# Side-chain replacements in a minibinder against a nucleotidyltransferase substrate-binding protein

The target was a bacterial nucleotidyltransferase substrate-binding protein, or possibly one domain of it. Its binding site lay mostly on helices, with some adjoining loops, and mixed charged side chains with exposed leucines and tyrosines.

Target sequence: MSERKLQDSLGNLEKALSKLEAALLIPRDRELVVEGTIQRFEYVIELMWKTLKRALEFEGVHPKTPRESVKEAFKIGWLDDEDEWHDMLDSRNTTSHNYLDEELTEDNYDDIVHVAPIIRKTFDFLRARYPEKP

Starting binder, 94 residues: MSKVFEVGKFRFLAYLYKSKGKRYLVISEMVRDDDDDPWMPLDVVGYIKLDDPSYDVEFVNPENYGMGDTPEEIEELKKNAKESLREALKVVLQ

The two are predicted to dock like this:
């Protein structure tokens, strides 16, 4: 069922977003808090573009890539700032996320602090548009 | 170097991480949204400070693991994660 797959995606996204938000409340000077927060952010972004894709498919639009999903979601008014979401997609570390990750920095953490409310706003919009039904 | 291991239905990644001149062997829980998706690390759940010769395993927020429903399941998860980190440590050091 197309709607059930969308509702499962929204549920998973809500859990992941809540974990990211909780991580942002932990003092950033604690051991590995920055690394853990970045991992949570990367997963939230993966879930968000997939949730957008599934919501768009429910509406009859069939994007094939993360960038197309963001573009189409912006075109229909679900996102306020297309470039901000493309920047979030670009910040993912999908290929070298391995042994020694010195690419992660305090600047990346500051970017996450900035965008977390934007992600929450989009999630809240999608949840309101596609409410869970018992 | 990294190593994937499983405890029950949970999957973890152990990997080397360096930050601000300090070296860590880190364990993160892995997740995926759909069976066709690649696994991704989500949560740092524990680590070893490699510059500390004790090599004690530190767990981050163990009460919030959500990976076990009983104290026995949680302790089994901790035990297996600790053993997996210690095995990964042998590989990383040699």
């Amino acid at each position: 069922m197309s709607e059930r797959k969308l509702q499962d995606s929204l549920g998973n996204l809500e859990k992941a977003l809540s974990k990211l938000e909780a991580a942002l409340l932990i003092p950033r000077d604690r051991e590995l808090v920055v690394e853990g927060t970045i991992q949570r952010f990367e997963y939230v972004i993966e879930l968000m573009w997939k949730t957008l894709k599934r919501a768009l498919e429910f509406e009859g639009v069939h994007p094939k890539t993360p960038r197309e999903s963001v573009k189409e979601a912006f075109k229909i008014g679900w996102l306020d700032d297309e470039d901000e979401w493309h920047d979030m997609l670009d910040s993912r570390n999908t290929t070298s996320h391995n042994y020694l990750d010195e690419e992660l920095t305090e600047d990346n953490y500051d970017d996450i602090v900035h965008v977390a409310p934007i992600i929450r706003k989009t999630f809240d919009f999608l949840r309101a548009r596609y409410p869970e039904k018992p | 170097m990294s190593k994937v291991f499983e405890v029950g239905k949970f999957r973890f990644l152990a990997y080397l991480y360096k930050s601000k001149g300090k070296r860590y062997l880190v364990i993160s829980e892995m997740v995926r949204d759909d069976d066709d998706d690649p696994w991704m690390p989500l949560d740092v759940v524990g680590y070893i400070k490699l510059d500390d010769p004790s090599y004690d395993v530190e767990f981050v927020n163990p009460e919030n693991y959500g990976m076990g429903d009983t104290p026995e399941e949680i302790e089994e998860l901790k035990k297996n994660a600790k053993e997996s980190l210690r095995e990964a440590l042998k590989v990383v050091l040699q």

The binder faced this site with three β-strands and nearby loops. Each design was made from the best one so far, the incumbent, and its replacements were carried forward only if it ranked higher. All structures and binding outcomes here are computed predictions, and none was measured in an experiment.

## M1G

The first design replaced the binder's N-terminal methionine, which had no lasting contact with the target, with glycine. Predicted binding was essentially unchanged. G1 made no lasting contact either, and a new hydrogen bond from the backbone of binder K20 to target E102 brought no evident benefit.

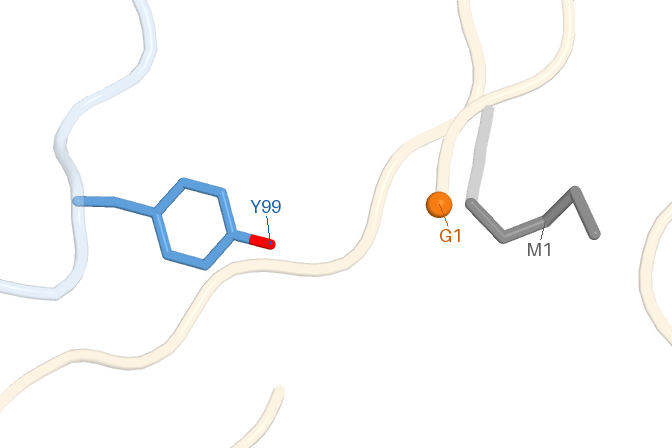
M1G is shown with target Y99, with the old side chain in gray, the new residue in orange and the target in blue. Throughout, dashed lines are the polar contacts of just the one model drawn; the text follows the consensus of the predictions, so the two can differ.

## D37E

Binder D37, a loop residue salt-bridged to target K50, was lengthened to glutamate. The modelled interaction stayed about as strong, so D37 remained. E37 reached both K50 and R54 of the target, but an extra salt bridge may gain little when it requires shedding water and restraining a flexible side chain.

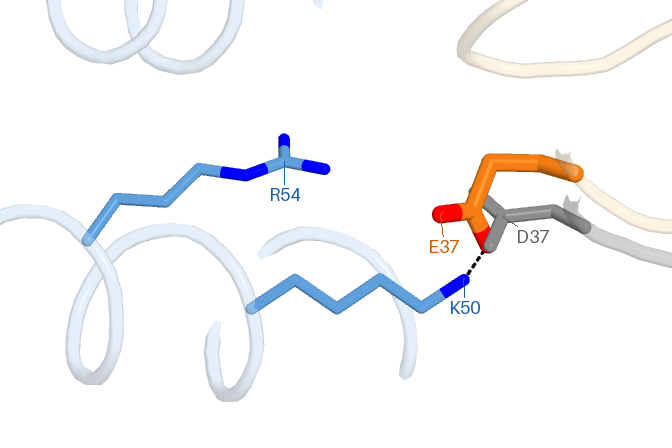
D37E is shown with target K50 and R54.

## L16E

On binder strand 2, L16 rested against target Y99 and was replaced with glutamate. This design was predicted to bind more tightly and became the incumbent. E16 only grazed target L100, while the backbone of binder K20 hydrogen-bonded to target E102. That bond had also appeared with M1G to no effect, so the contacts did not explain the gain.

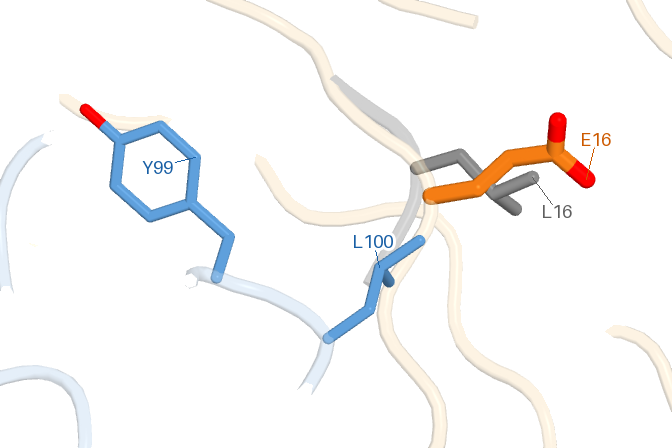
L16E is shown with target Y99 and L100.

## L42F

Binder L42, on strand 4, lay against target R40 and Y43. With phenylalanine in its place, the modelled interface improved, and the replacement was kept. F42 retained both contacts and also reached target A16 and K19. The larger side chain probably covered more of this patch, where the hydrocarbon stems of lysine and arginine offer nonpolar surface beside a tyrosine ring.

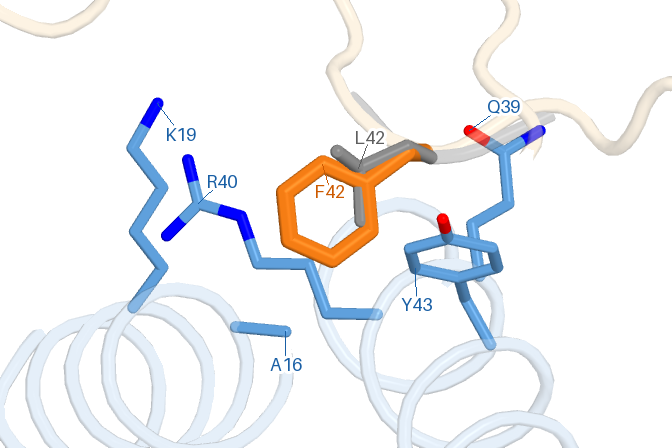
L42F is shown among target A16, K19, Q39, R40 and Y43.

## F42E

Glutamate next replaced binder F42, the ring touching target A16, K19, R40 and Y43. The modelled interaction got weaker, and F42 stayed. E42 formed a salt bridge with target K19 and still touched Y43, but no longer lay against A16 or R40. The ion pair apparently could not repay the cost of putting a charge on this partly nonpolar patch.

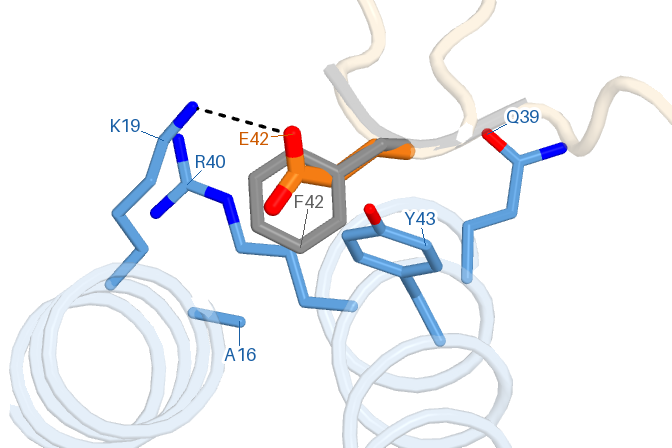
F42E is shown among target A16, K19, Q39, R40 and Y43.

## F42M

The same binder phenylalanine, with the same neighbors, was then exchanged for methionine. This was predicted to be tolerated, without displacing the incumbent. M42 also touched target A16, K19, R40 and Y43, suggesting that a long, uncharged side chain could serve as well as an aromatic ring.

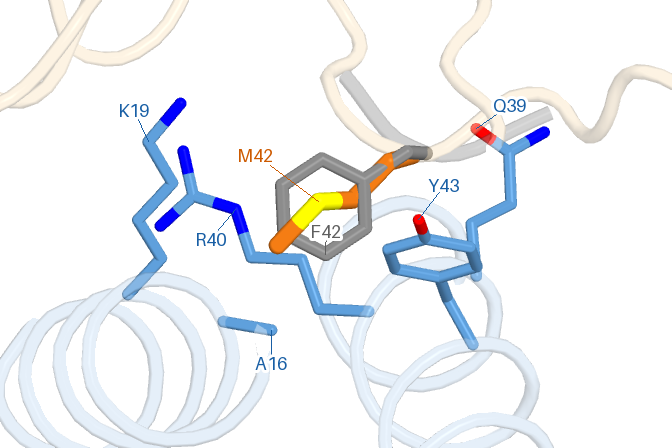
F42M is shown among target A16, K19, Q39, R40 and Y43.

## D33Y

Binder loop residue D33 hydrogen-bonded to target N12, touched L47, paired with R54 and bonded to Y43 through its backbone. Replacing it with tyrosine left predicted binding about level, and D33 was retained. Y33 kept the backbone bond and lay against target N12, Y43 and L47, so added packing may have offset the lost polar contacts.

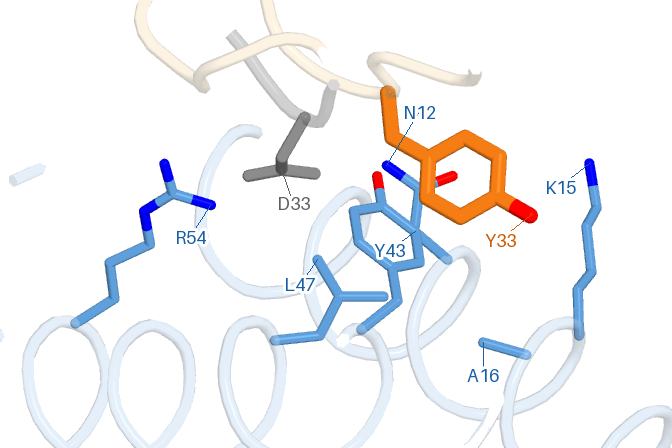
D33Y is shown with target residues including N12, Y43, L47 and R54.

## Y15F+E16L+F42D+Y47D

This design changed two binder strands at once. On strand 2, Y15 had hydrogen-bonded to target E35 and Q39, while E16 had no persistent partner. On strand 4, F42 had covered the patch around target Y43, and Y47 had leaned on target E31 and L32.

The modelled interface deteriorated sharply, and the whole set was dropped. The binder adopted a different pose, with F15 against target E35, Q39 and L104, and L16 beside target E103 and L104. Binder D42 made only a salt bridge to target K19, and D47 scarcely reached target L32. Trading two rings for short, charged side chains was a plausible cause, though no single replacement could be blamed.

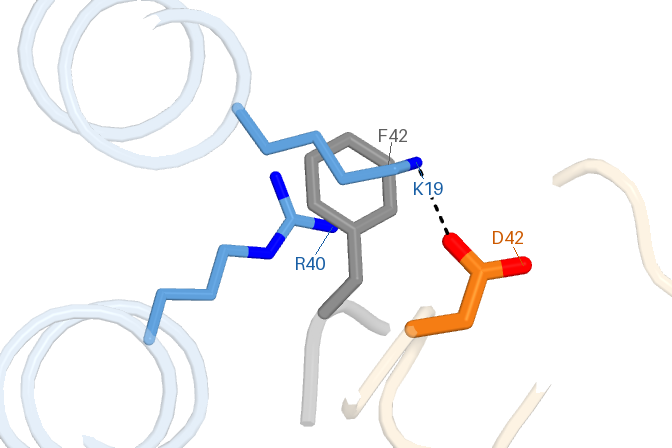
F42D is shown with target K19 and R40, with the old binder superimposed on the new pose.

## Y65F

Binder Y65, in a loop that brushed target K19 and R40, lost its hydroxyl on becoming phenylalanine. The replacement was predicted to be advantageous and was carried forward. F65 made the same marginal contacts, while binder N61 now touched target I26. A small adjustment of the loop may have helped, but the contacts at position 65 gave no explanation.

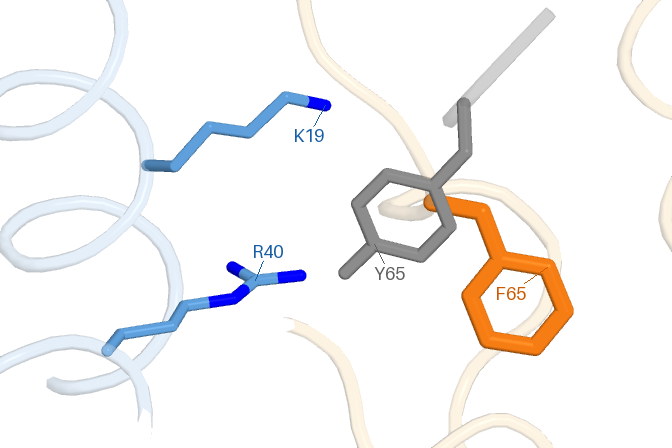
Y65F is shown with target K19 and R40.

## D34E

Glutamate replaced binder loop residue D34, which in the incumbent only just reached target K5. The modelled interaction held steady, and the incumbent stood. E34 formed salt bridges with target K5 and R54, but the hydrogen bonds from binder D33 to target N12 and binder K20 to target E102 disappeared. Gains and losses may have cancelled.

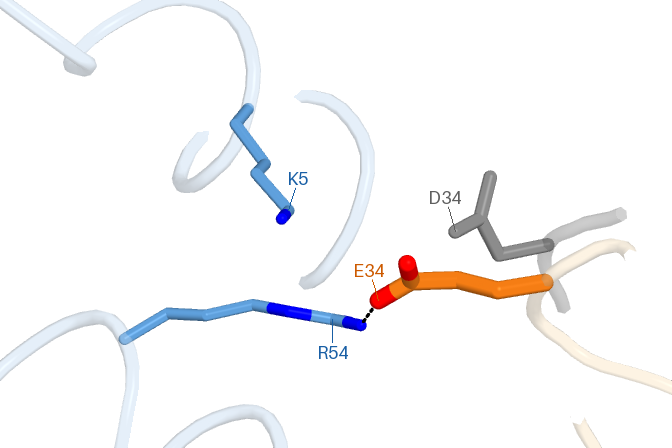
D34E is shown with target K5 and R54.

## Y17M

Binder Y17 on strand 2, lying against target L32 and E35, became methionine. The design was predicted to bind about as tightly and was not kept. M17 held only the E35 contact, and several contacts elsewhere lapsed. A new hydrogen bond from binder S19 to target E35 perhaps compensated.

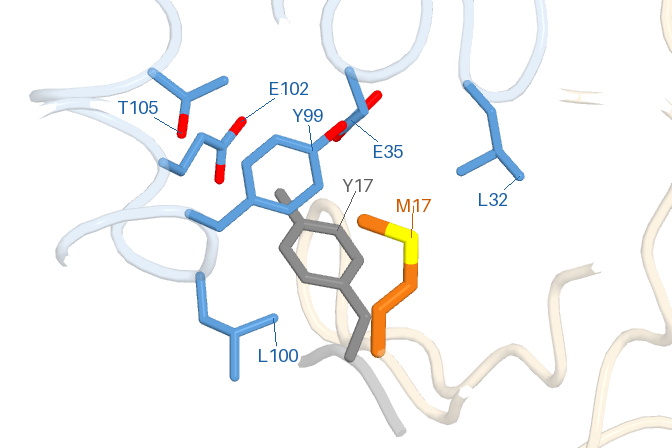
Y17M is shown with target residues including L32, E35 and E102.

## Y15E

Binder Y15 hydrogen-bonded to target Q39 and rested on Y99. Glutamate here was predicted to be tolerated, though without a gain that would have kept it. E15 hardly met Q39, but binder Y17 and the backbone of binder F42 both formed hydrogen bonds to it. Other groups thus seemed able to satisfy this target glutamine.

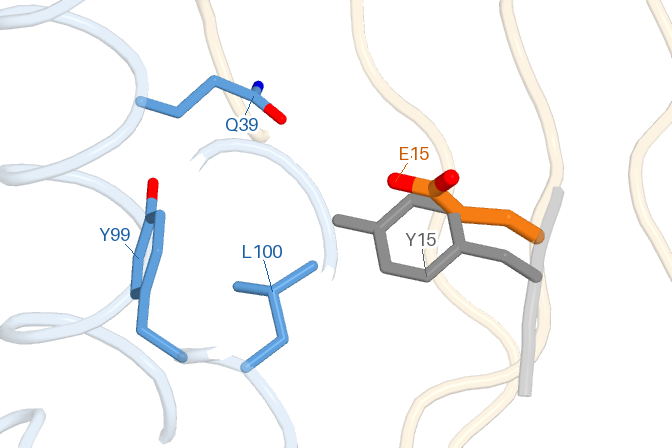
Y15E is shown with target Q39, Y99 and L100.

## V60M

Methionine replaced binder V60, a loop residue at the fringe of target E31 and L32. Predicted binding changed little, so valine stayed. M60 settled against target L32, but other contacts were lost, including binder V44 with target G36 and binder N61 with target I26. The longer side chain may simply have redistributed the packing.

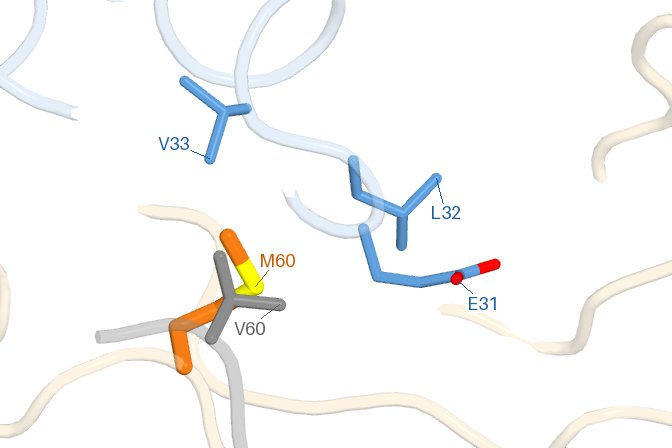
V60M is shown with target E31, L32 and V33.

## Y24A

On binder strand 3, Y24 hydrogen-bonded to target E31 and lay across E31 and L32. Cut back to alanine, it gave a design predicted to bind more weakly, which was set aside. A24 had no stable target contact, and a new salt bridge from binder D34 to target R54 did not make up the loss. The tyrosine probably contributed through its ring, its hydroxyl or both, since alanine removed them together.

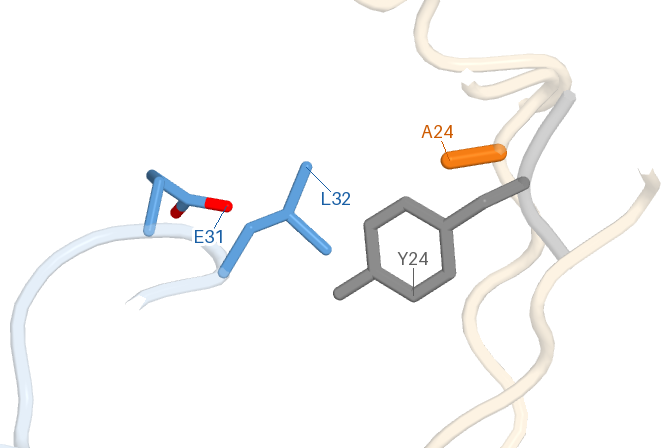
Y24A is shown with target E31 and L32.

## D33N

Binder D33, in contact with target N12, Y43, L47 and R54, was replaced with its neutral counterpart, asparagine. The modelled interface neither improved nor deteriorated appreciably, leaving the incumbent in place. N33 kept all but the R54 salt bridge, which binder D34 took over. Together with D33Y, this suggested that the charge at position 33 was dispensable.

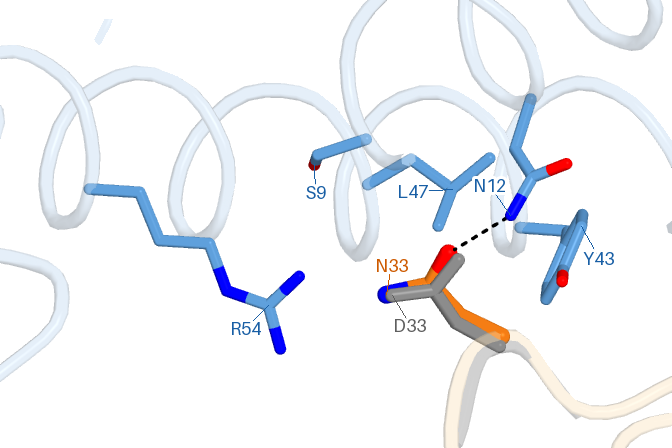
D33N is shown with target S9, N12, Y43, L47 and R54.

## G68A

Binder G68, a loop residue with no regular target partner, became alanine. The modelled interaction got stronger, making this the incumbent. The backbone of A68 hydrogen-bonded to target K19. On binder strand 4, F42 gained a main-chain hydrogen bond with target R40, and D43 and V44 added packing, although binder V26 left target L32. Alanine restricts the backbone more than glycine does, so it may have favored a loop shape suited to the target.

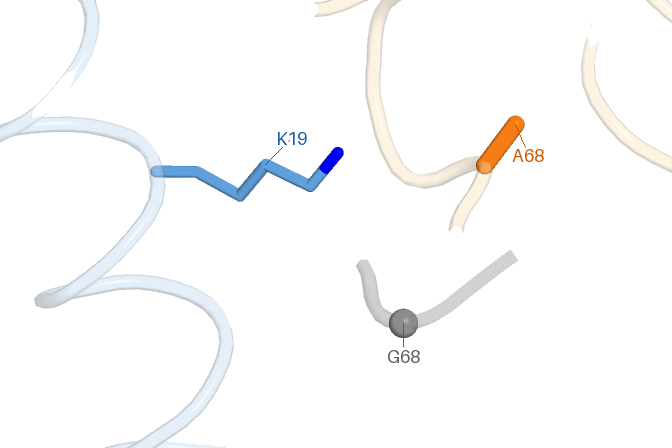
G68A is shown with target K19, with the old binder superimposed on the new pose.

## S19K+D34E+Y47F+F65P

Four binder positions changed together. S19 on strand 2 had skimmed target E35, and loop residue D34 had no consistent contact. Y47 had rested on target E31 and L32, while F65 had lightly touched target K19 and R40.

The combination was predicted to bind more tightly, and all four replacements were kept. The binder's new K19 lay along target E35 and formed salt bridges with E35 and E106, while binder E34 paired with target K5 and R54. Binder F47 and P65 made much the same contacts as their predecessors. Better charge matching was a plausible reason, but D34E alone had been neutral in an earlier incumbent, and the other replacements were never isolated.

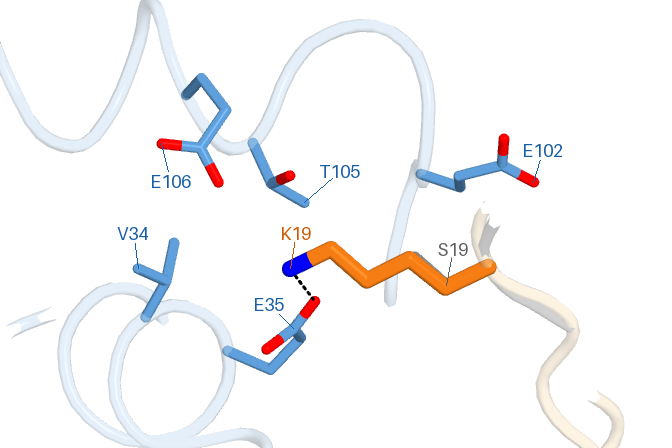
S19K is shown with target V34, E35, E102, T105 and E106.

## F42Q

Glutamine replaced binder F42, which covered target A16, K19, R40 and Y43 and shared a main-chain hydrogen bond with R40. The replacement was predicted to be tolerated, and the incumbent kept its place. Q42 preserved that bond and the Y43 contact but lost the other packing. Since the similarly shaped glutamate had been damaging, negative charge seemed a greater problem here than polarity, although the two were tried in different incumbents.

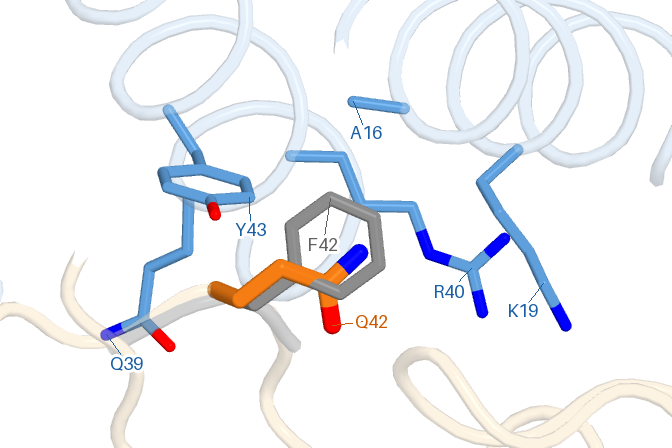
F42Q is shown among target A16, K19, Q39, R40 and Y43.

## The best design and what the predictions favored

The best design carried L16E+S19K+D34E+L42F+Y47F+Y65P+G68A relative to the start. It ranked far above the starting binder in predicted binding, and its interface was modelled with confidence.

Final sequence: MSKVFEVGKFRFLAYEYKKKGKRYLVISEMVRDEDDDPWMPFDVVGFIKLDDPSYDVEFVNPENPGMADTPEEIEELKKNAKESLREALKVVLQ

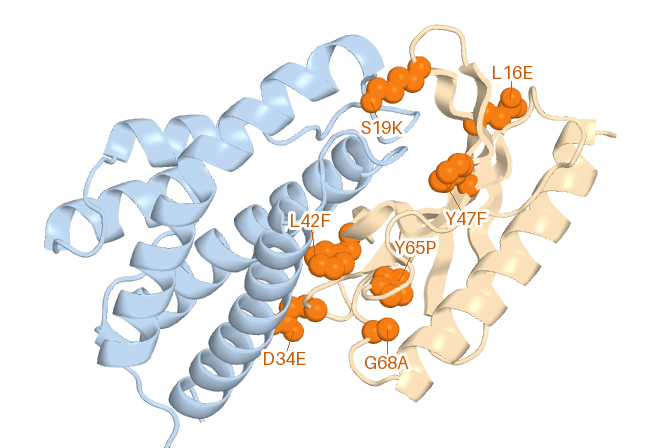
The final complex is shown with the target in pale blue, the binder in pale orange and the side chains that differ from the start as orange spheres.

The clearest side-chain preferences were at binder positions 42 and 24. Against target R40 and Y43, the predictions favored a sizeable, uncharged residue at 42: phenylalanine outranked leucine, and methionine and glutamine each roughly matched it. Against target E31 and L32, they favored tyrosine over alanine at 24, and the best design also kept a ring at 47.

Around these positions, the predictions favored binder glutamate at 16, alanine at 68 and phenylalanine over tyrosine at 65, possibly for indirect reasons. Proline at 65 was favored as part of a set that included F47, a lysine at 19 facing target E35 and E106, and a glutamate at 34 facing target K5 and R54. Binder positions 15, 17, 33, 37 and 60 accepted the alternatives tried singly, and extra salt bridges alone brought no clear predicted gain. The changes to avoid were an acidic residue at 42, truncation of Y24, and the combination that put aspartates at both 42 and 47.